Redesigning a minibinder against ribosome-binding factor A

A phenylalanine in a loop, followed directly by another on a strand, marked the binding site on ribosome-binding factor A from an unclassified Candidatus Omnitrophota organism. All structures and effects on binding described here were computed, and none was measured.

Target sequence: MATDKRCLRVAEFIRQEAAQVLQRLDNPDNQFFTITRVKVKKDLKSAIIYFSVLGGEEEKNETLSYLEEVSSYLRREIGKGMHIRYIPELYFRFDPSIEGSARIAELLKMAKK

Starting minibinder: MKEKKKKEKKRRLIKNFYKIFEKLFKEFKESKDTKYVDYFIAFASKVYKDVSARHRKRFKQLFQAFQNYGYSPESDKEKYKKKFEKLIKKALKQ

In silico complex, binder last:
């Protein structure tokens, strides 16, 4: 079992690498998303990649399908930079927490002045 | 007329959205923290339904330039910075 500190370091590495790899892929013009955070299990065998999408429910579902389609390639590319024997399995979930943040509420308030 | 005043209010609101995108980009450039990409897309998504298709297209273009600035190699960052700034300048002029 890895420490919380190691899980956080692996998660941050995956977040940055996934974002960079996805940016380089030939992505359909109608999918506008970003990777927001990654959570890695303590056994380092699975990672949840959270994403945010520009749009509504349809765009969320399209983006999830796209990410699942490229998952194996993404895992392989991320693994090139890791010094561990097993590269985590990748799972994708929409991140609802950013939209409800105090920061976004502040920005909305500023826009309405 | 009531309709004219409502139109002007909406125009000002949308202009304020672009000012917020500009503000986020300035802060992103200073901090170099990629969480500003998260703030951009979350804010844009919150106001996405409030704007016309033309503005939604511009939001997408701005986001693409913003994210590419954040995640591209240093040699490419100036290109995406200029693209973002050009789009914002155009949006704020109207």
């Amino acid at each position: 079992m890895a420490t919380d500190k190691r899980c956080l370091r692996v998660a941050e590495f995956i977040r940055q690498e996934a974002a960079q790899v996805l940016q380089r892929l030939d992505n359909p013009d109608n999918q506008f998303f970003t990777i927001t955070r990654v959570k890695v299990k303590k056994d380092l065998k699975s990672a949840i990649i959270y994403f945010s999408v520009l749009g509504g429910e349809e765009e969320k579902n399209e983006t999830l399908s796209y990410l699942e389609e490229v998952s194996s390639y993404l895992r392989r590319e991320i693994g090139k930079g890791m010094h561990i024997r097993y590269i985590p399995e990748l799972y994708f979930r929409f991140d609802p927490s950013i939209e409800g943040s105090a920061r976004i509420a502040e920005l909305l308030k500023m826009a309405k002045k | 007329m009531k309709e004219k005043k409502k139109k002007e209010k909406k125009r000002r609101l949308i202009k304020n959205f672009y000012k917020i995108f500009e503000k986020l980009f300035k802060e992103f450039k200073e901090s170099k923290d990629t969480k500003y990409v998260d703030y951009f897309i979350a804010f844009a998504s919150k106001v996405y339904k409030d704007v016309s298709a033309r503005h939604r297209k511009r939001f997408k273009q701005l986001f693409q330039a913003f994210q590419n600035y954040g995640y591209s190699p240093e040699s490419d960052k100036e290109k995406y910075k200029k693209k973002f700034e050009k789009l914002i300048k155009k949006a704020l002029k109207q």

That loop residue, target F32, faced binder helix 3. Helix 2 crossed the target's strands, and helix 1 met its C-terminal helix. Each round altered the reference, meaning the best design so far, and substitutions were carried forward only when they improved on it.

With K60Q and F63A, the complex was predicted to form far less readily in round 1. Binder F63 had rested against target F32 and F33, whereas alanine reached only F32. Binder Q60 also lost the lysine's contact with target F32, so thinner packing around the aromatic pair was a likely cause.

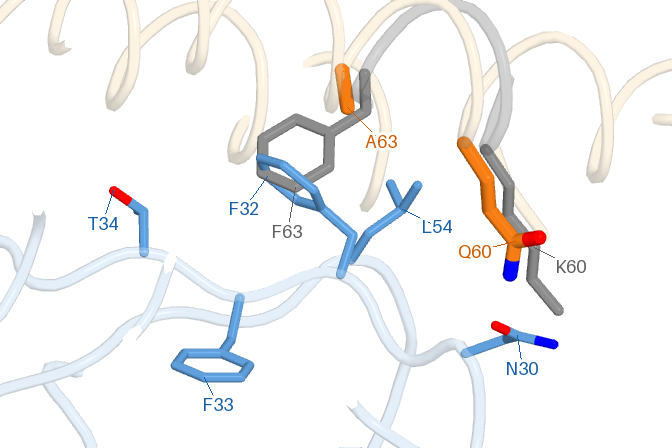
Binder F63A and K60Q near target F32, F33 and L54, with old side chains gray, new ones orange and target residues blue. The close-ups each come from a single predicted structure, whose polar contacts are dashed; the description keeps to bonds found in a majority of the models.

In round 2, the predicted affinity with V37Y, K46M and Y48F trailed that of the reference. Binder M46 and F48 kept their predecessors' partners, but Y37 only grazed target T34, where valine had packed. Hydrogen bonds to target R15 and T34 disappeared elsewhere.

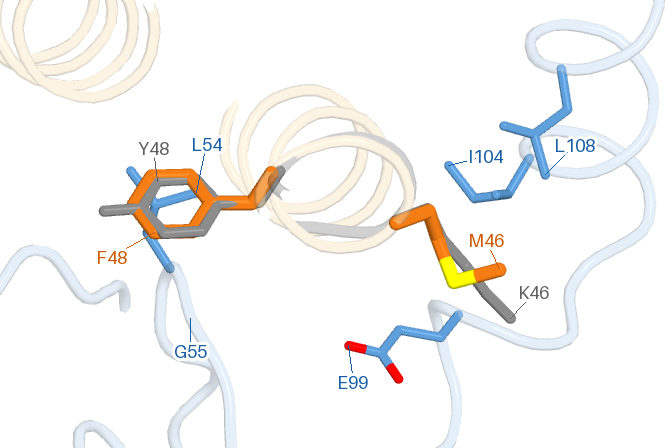
Binder K46M and Y48F beside target L54, G55, E99 and L108.

After L13F and S45N in round 3, the modelled interface was plausibly as stable as before. Asparagine kept serine's hydrogen bond to the backbone of target V53 and added one to G55, while phenylalanine matched leucine's contacts. Binder Y71 lost its bond to target R15, perhaps offsetting the gain.

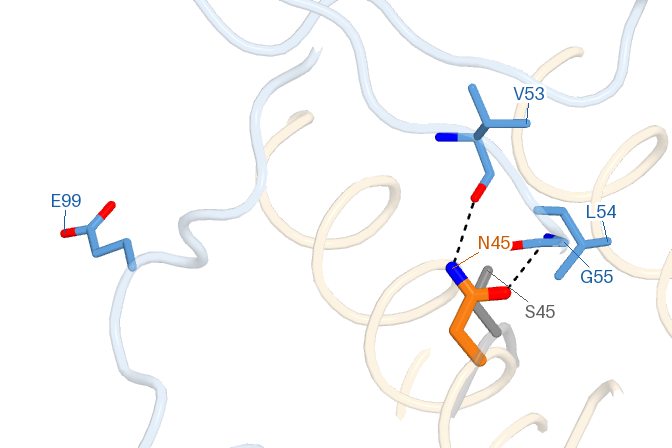
Binder S45N beside target V53, L54 and G55.

Round 4's Y39M and Y71I were predicted to make binding weaker. Methionine still lay against target R103. Isoleucine, shorter than tyrosine and without a hydroxyl, met target Q23 but gave up the hydrogen bond to R15 and the packing on A19 and Q20. Binder E27's salt bridge to target R103 also went.

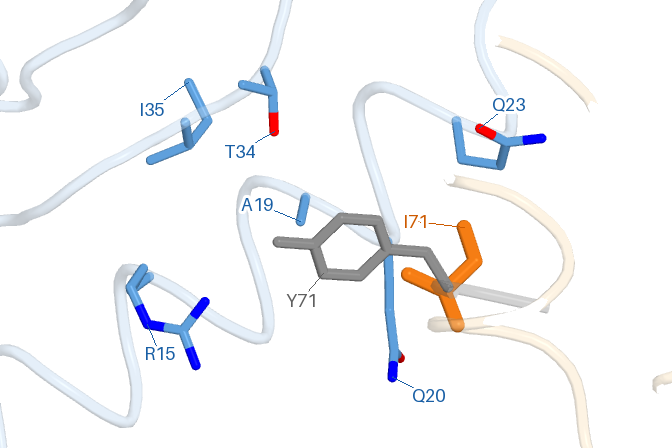
Binder Y71I near target R15, A19, Q20 and Q23.

Following R12E and S45A in round 5, the binder was expected to bind about as strongly as before. Binder R12 had only brushed target K113, leaving little to lose. Alanine dropped serine's bond to the backbone of target V53, which suggested that this bond was dispensable.

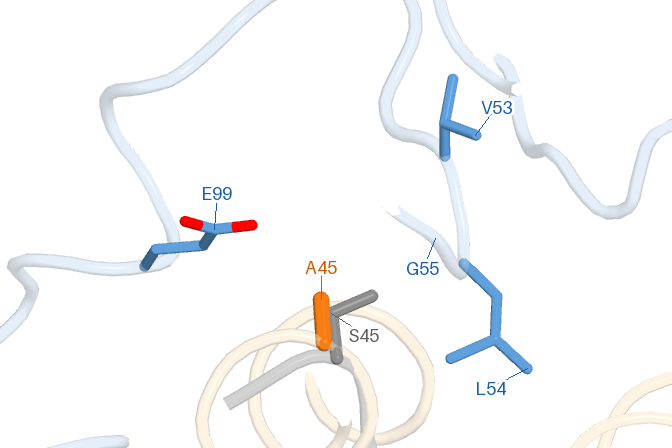
Binder S45A near target V53, L54 and E99.

When round 6 applied I20Y, L24Y and I41L, predicted binding went down sharply. Binder I20 and L24 had covered target L107, and binder I41 had sat on the strands. Two tyrosines may have crowded the helical contact, but the binder could not be placed reliably enough to tell.

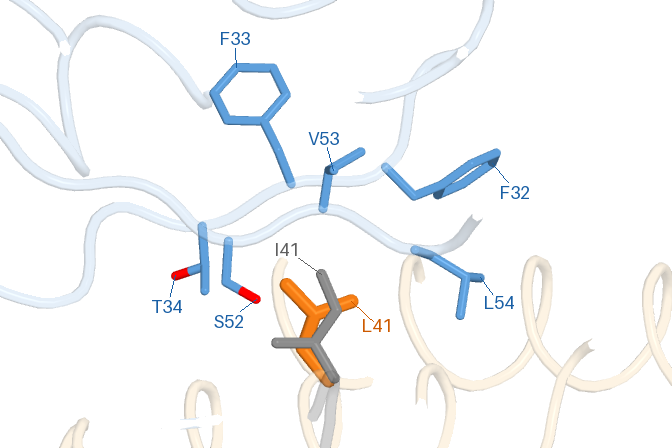
Binder I41L among target F33, T34, S52, V53 and L54.

With I41H and F43Y in round 7, the complex was predicted to form much less readily. Binder I41 had nestled among target F33, T34, S52, V53 and L54, and binder F43 against target L107 and L108. Added polarity may have suited neither patch, though no trustworthy arrangement emerged.

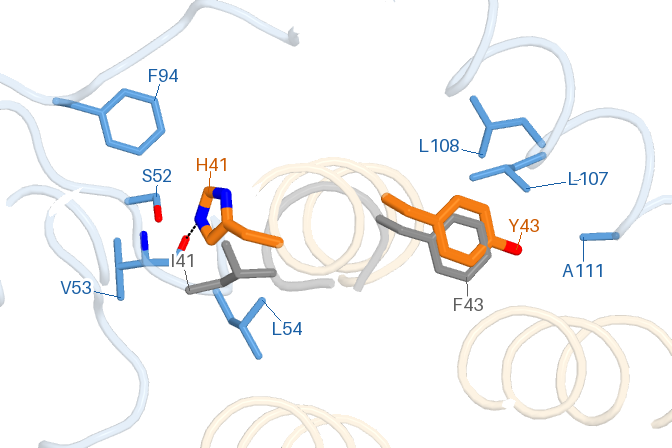
Binder I41H and F43Y near target V53, L54, L107 and L108.

The computed affinity with I41H and Y71I, in round 8, fell far below the reference's. The binder's placement was again uncertain. Y71I had been part of a milder setback in round 4, so suspicion fell on the polar histidine ring replacing isoleucine against the strands.

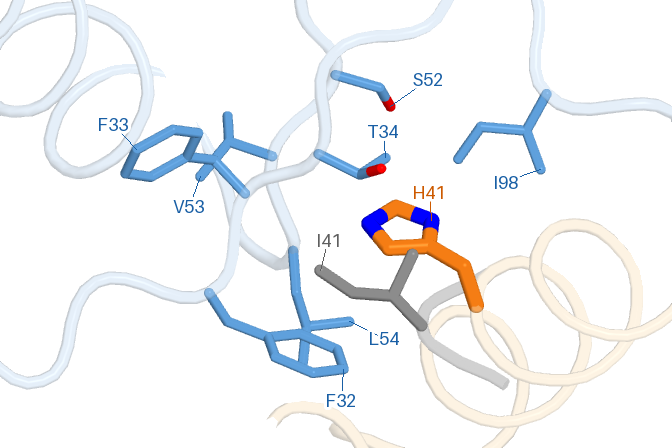
Binder I41H among target F33, T34, S52, V53 and L54.

After Q64K and Q67Y in round 9, the modelled interface was plausibly more stable. Binder Q67 had hydrogen-bonded to target F33 and T34. Tyrosine instead bonded to the backbone of target A19 and laid its ring against A19, Q23 and T34. Binder K64 stayed on target F32 and added a bond to the Q31 backbone. Either could have helped, and both entered the reference.

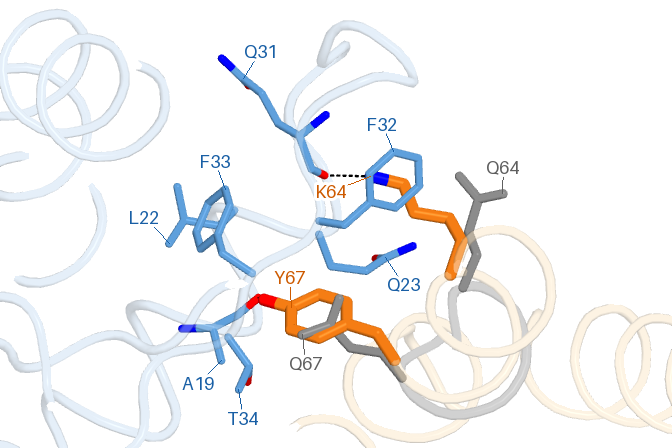
Binder Q67Y and Q64K near target A19, Q23, Q31, F32 and T34.

Round 10's S45K, Y67H and S72T were predicted to leave binding about the same. Histidine lost target A19 but kept Q23 and T34, while lysine bonded to target S52 in place of V53. Binder position 72 stayed peripheral. A new salt bridge from binder K60 to target E59 may have compensated.

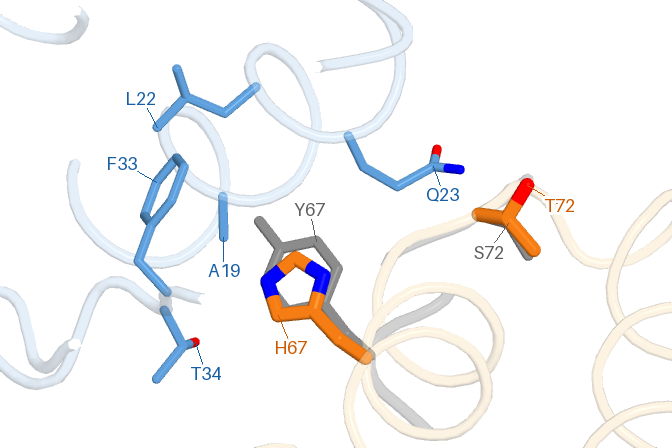
Binder Y67H and S72T near target A19, Q23 and T34.

Following A44L, Y48F and F63Q in round 11, the binder was expected to bind far more weakly. Leucine made fuller contact with target L54, and binder F48 kept tyrosine's partners. Glutamine, however, lost target F33 as alanine had, again suggesting a need for a ring at binder position 63.

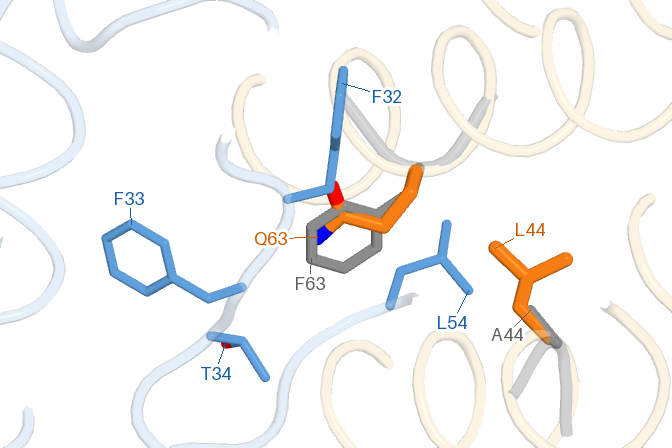
Binder F63Q and A44L beside target F32, F33 and L54.

When round 12 applied I41Y, Y67F and N68H, predicted binding dropped steeply. No dependable structure showed the new contacts. Tyrosine may have been too bulky for isoleucine's place on the strands, and phenylalanine lacked the hydroxyl needed to bond to target A19.

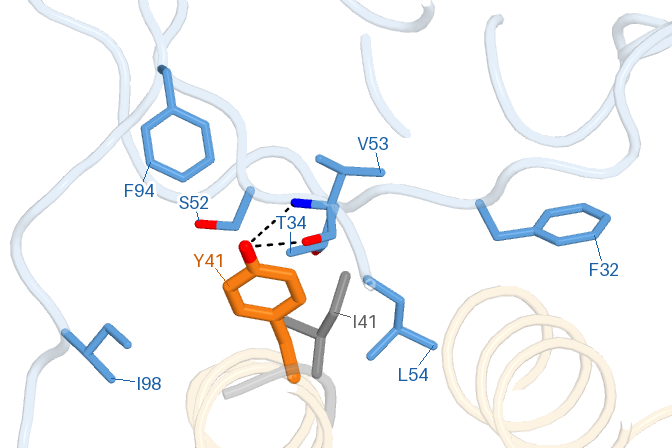
Binder I41Y among target T34, S52, V53 and L54.

With K23R, I41V and F63Y in round 13, the complex was predicted to form about as readily. The smaller valine lost target F33, while tyrosine preserved the packing on target F32 and F33 and bonded to the latter's backbone. Arginine remained on target M110, near the similarly charged R103. Gains and losses may have cancelled.

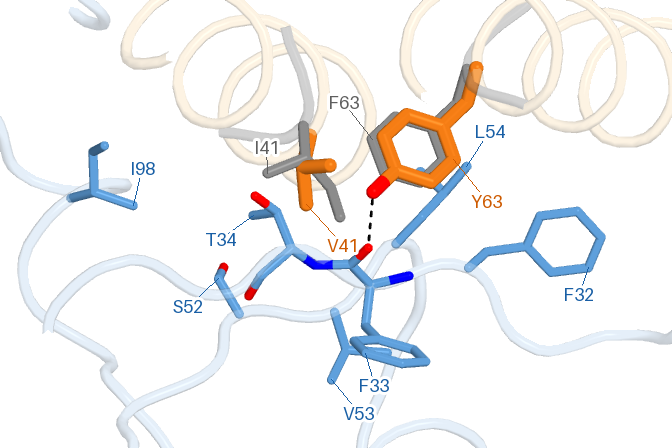
Binder I41V and F63Y near target F32, F33, T34 and L54.

In round 14, the predicted affinity with S45Y and F63V lagged far behind the reference's. Tyrosine traded serine's bond to target V53 for packing along S52 to L54. Valine touched target L54 but left both F32 and F33, echoing the earlier losses of that ring.

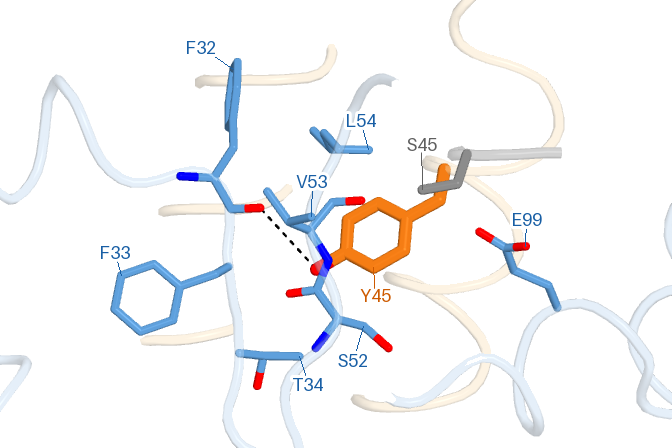
Binder S45Y beside target S52, V53, L54 and E99.

After L13F, I41L and S45N in round 15, the modelled interface was plausibly more stable, and all three joined the reference. Leucine retained isoleucine's partners, and phenylalanine spread from target K112 onto L108 and A111. Asparagine added hydrogen bonds to target E99 and the G55 backbone. L13F and S45N had made little difference in round 3, so the gain may have depended on I41L or on round 9's changes.

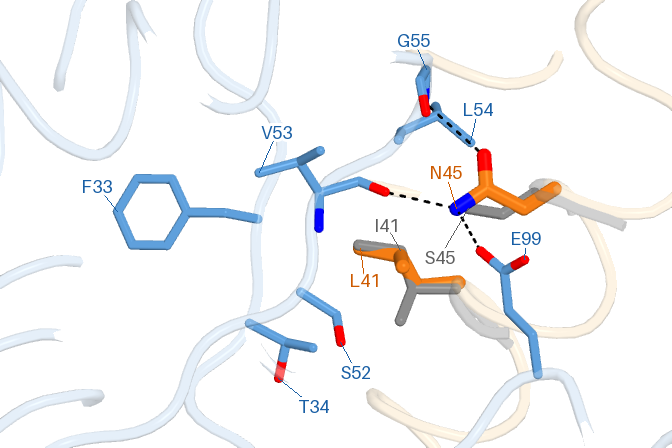
Binder I41L and S45N near target F33, V53, G55 and E99.

Round 16's K60L, N68S and Y71S were predicted to make binding much weaker. Leucine still met target F32, but binder S68 lost asparagine's hold on target Q23. Binder S71 bonded to that glutamine while abandoning target R15, A19 and Q20. The serines were probably too short to cover this helix.

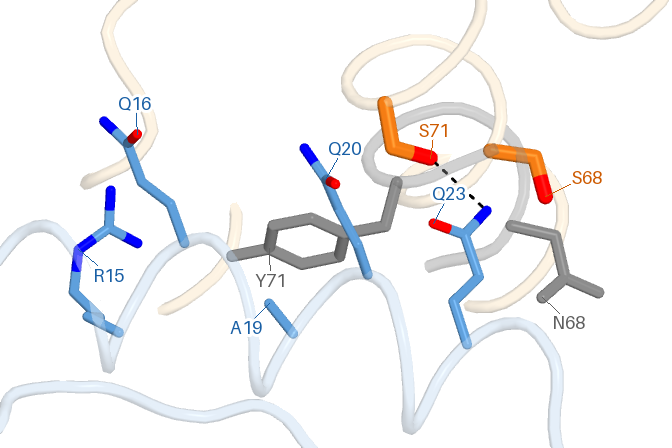
Binder Y71S and N68S near target R15, A19, Q20 and Q23.

Following F17V and V37A in round 17, the binder was expected to bind more weakly. Binder F17 had covered target L108 and A111, whereas valine scarcely reached A111. Binder position 37 was marginal before and after, making the lost ring the likelier explanation.

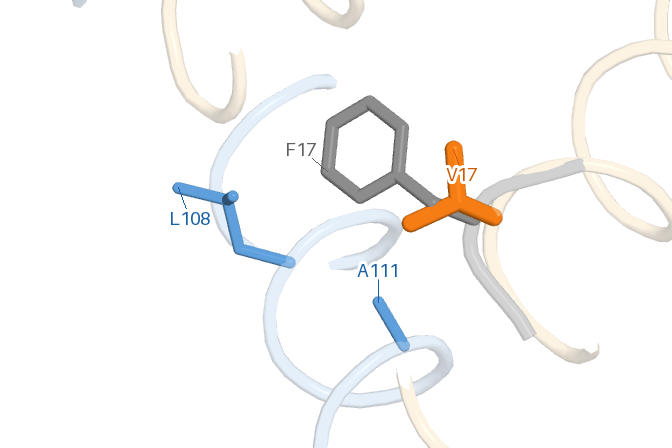
Binder F17V beside target L108 and A111.

When round 18 applied I20F and Y71N, predicted binding fell a long way. Phenylalanine kept target A111 but lost isoleucine's contacts with L107 and M110. Asparagine retained target A19 and Q23 but missed Q20 and the bond to R15. Either loss could have contributed.

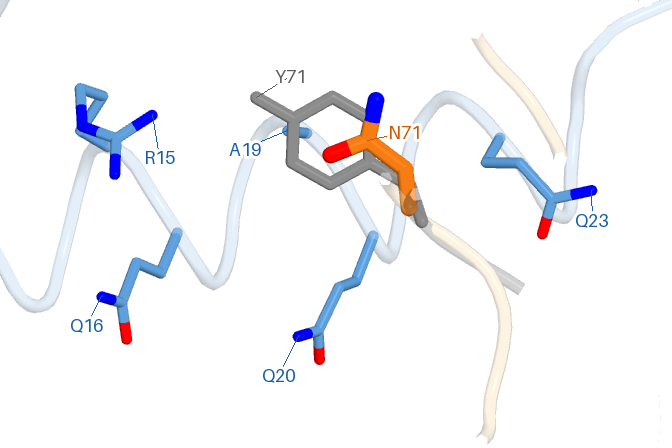
Binder Y71N near target R15, A19, Q20 and Q23.

The best design came from round 15 and carried L13F, I41L, S45N, Q64K and Q67Y. Its interface was modelled with confidence, and it was predicted to bind far better than the start.

Final sequence: MKEKKKKEKKRRFIKNFYKIFEKLFKEFKESKDTKYVDYFLAFANKVYKDVSARHRKRFKQLFKAFYNYGYSPESDKEKYKKKFEKLIKKALKQ

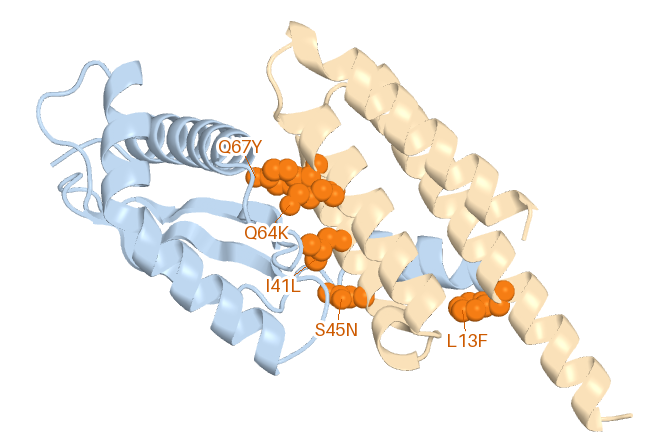
The whole final complex, with the target pale blue, the binder pale orange and side chains that differ from the start as orange spheres.

Because substitutions always came in groups, preferences at single positions remained inferences. The predictions favored a branched aliphatic residue at binder position 41 against the target's strands, and an aromatic ring at binder 63 against target F32 and F33. Along the target helix from R15 to Q23, they favored tyrosines at binder 67 and 71, which combined packing with hydrogen bonds. The target's C-terminal helix was best matched by the nonpolar binder residues F13, F17, I20, L24 and F43.

Binder position 45 was more tolerant, although asparagine there and lysine at 64 each belonged to an improving set. The predictions argued against histidine or tyrosine at binder 41, aromatic bulk at 20, and removal of the rings at 17, 63 or 71.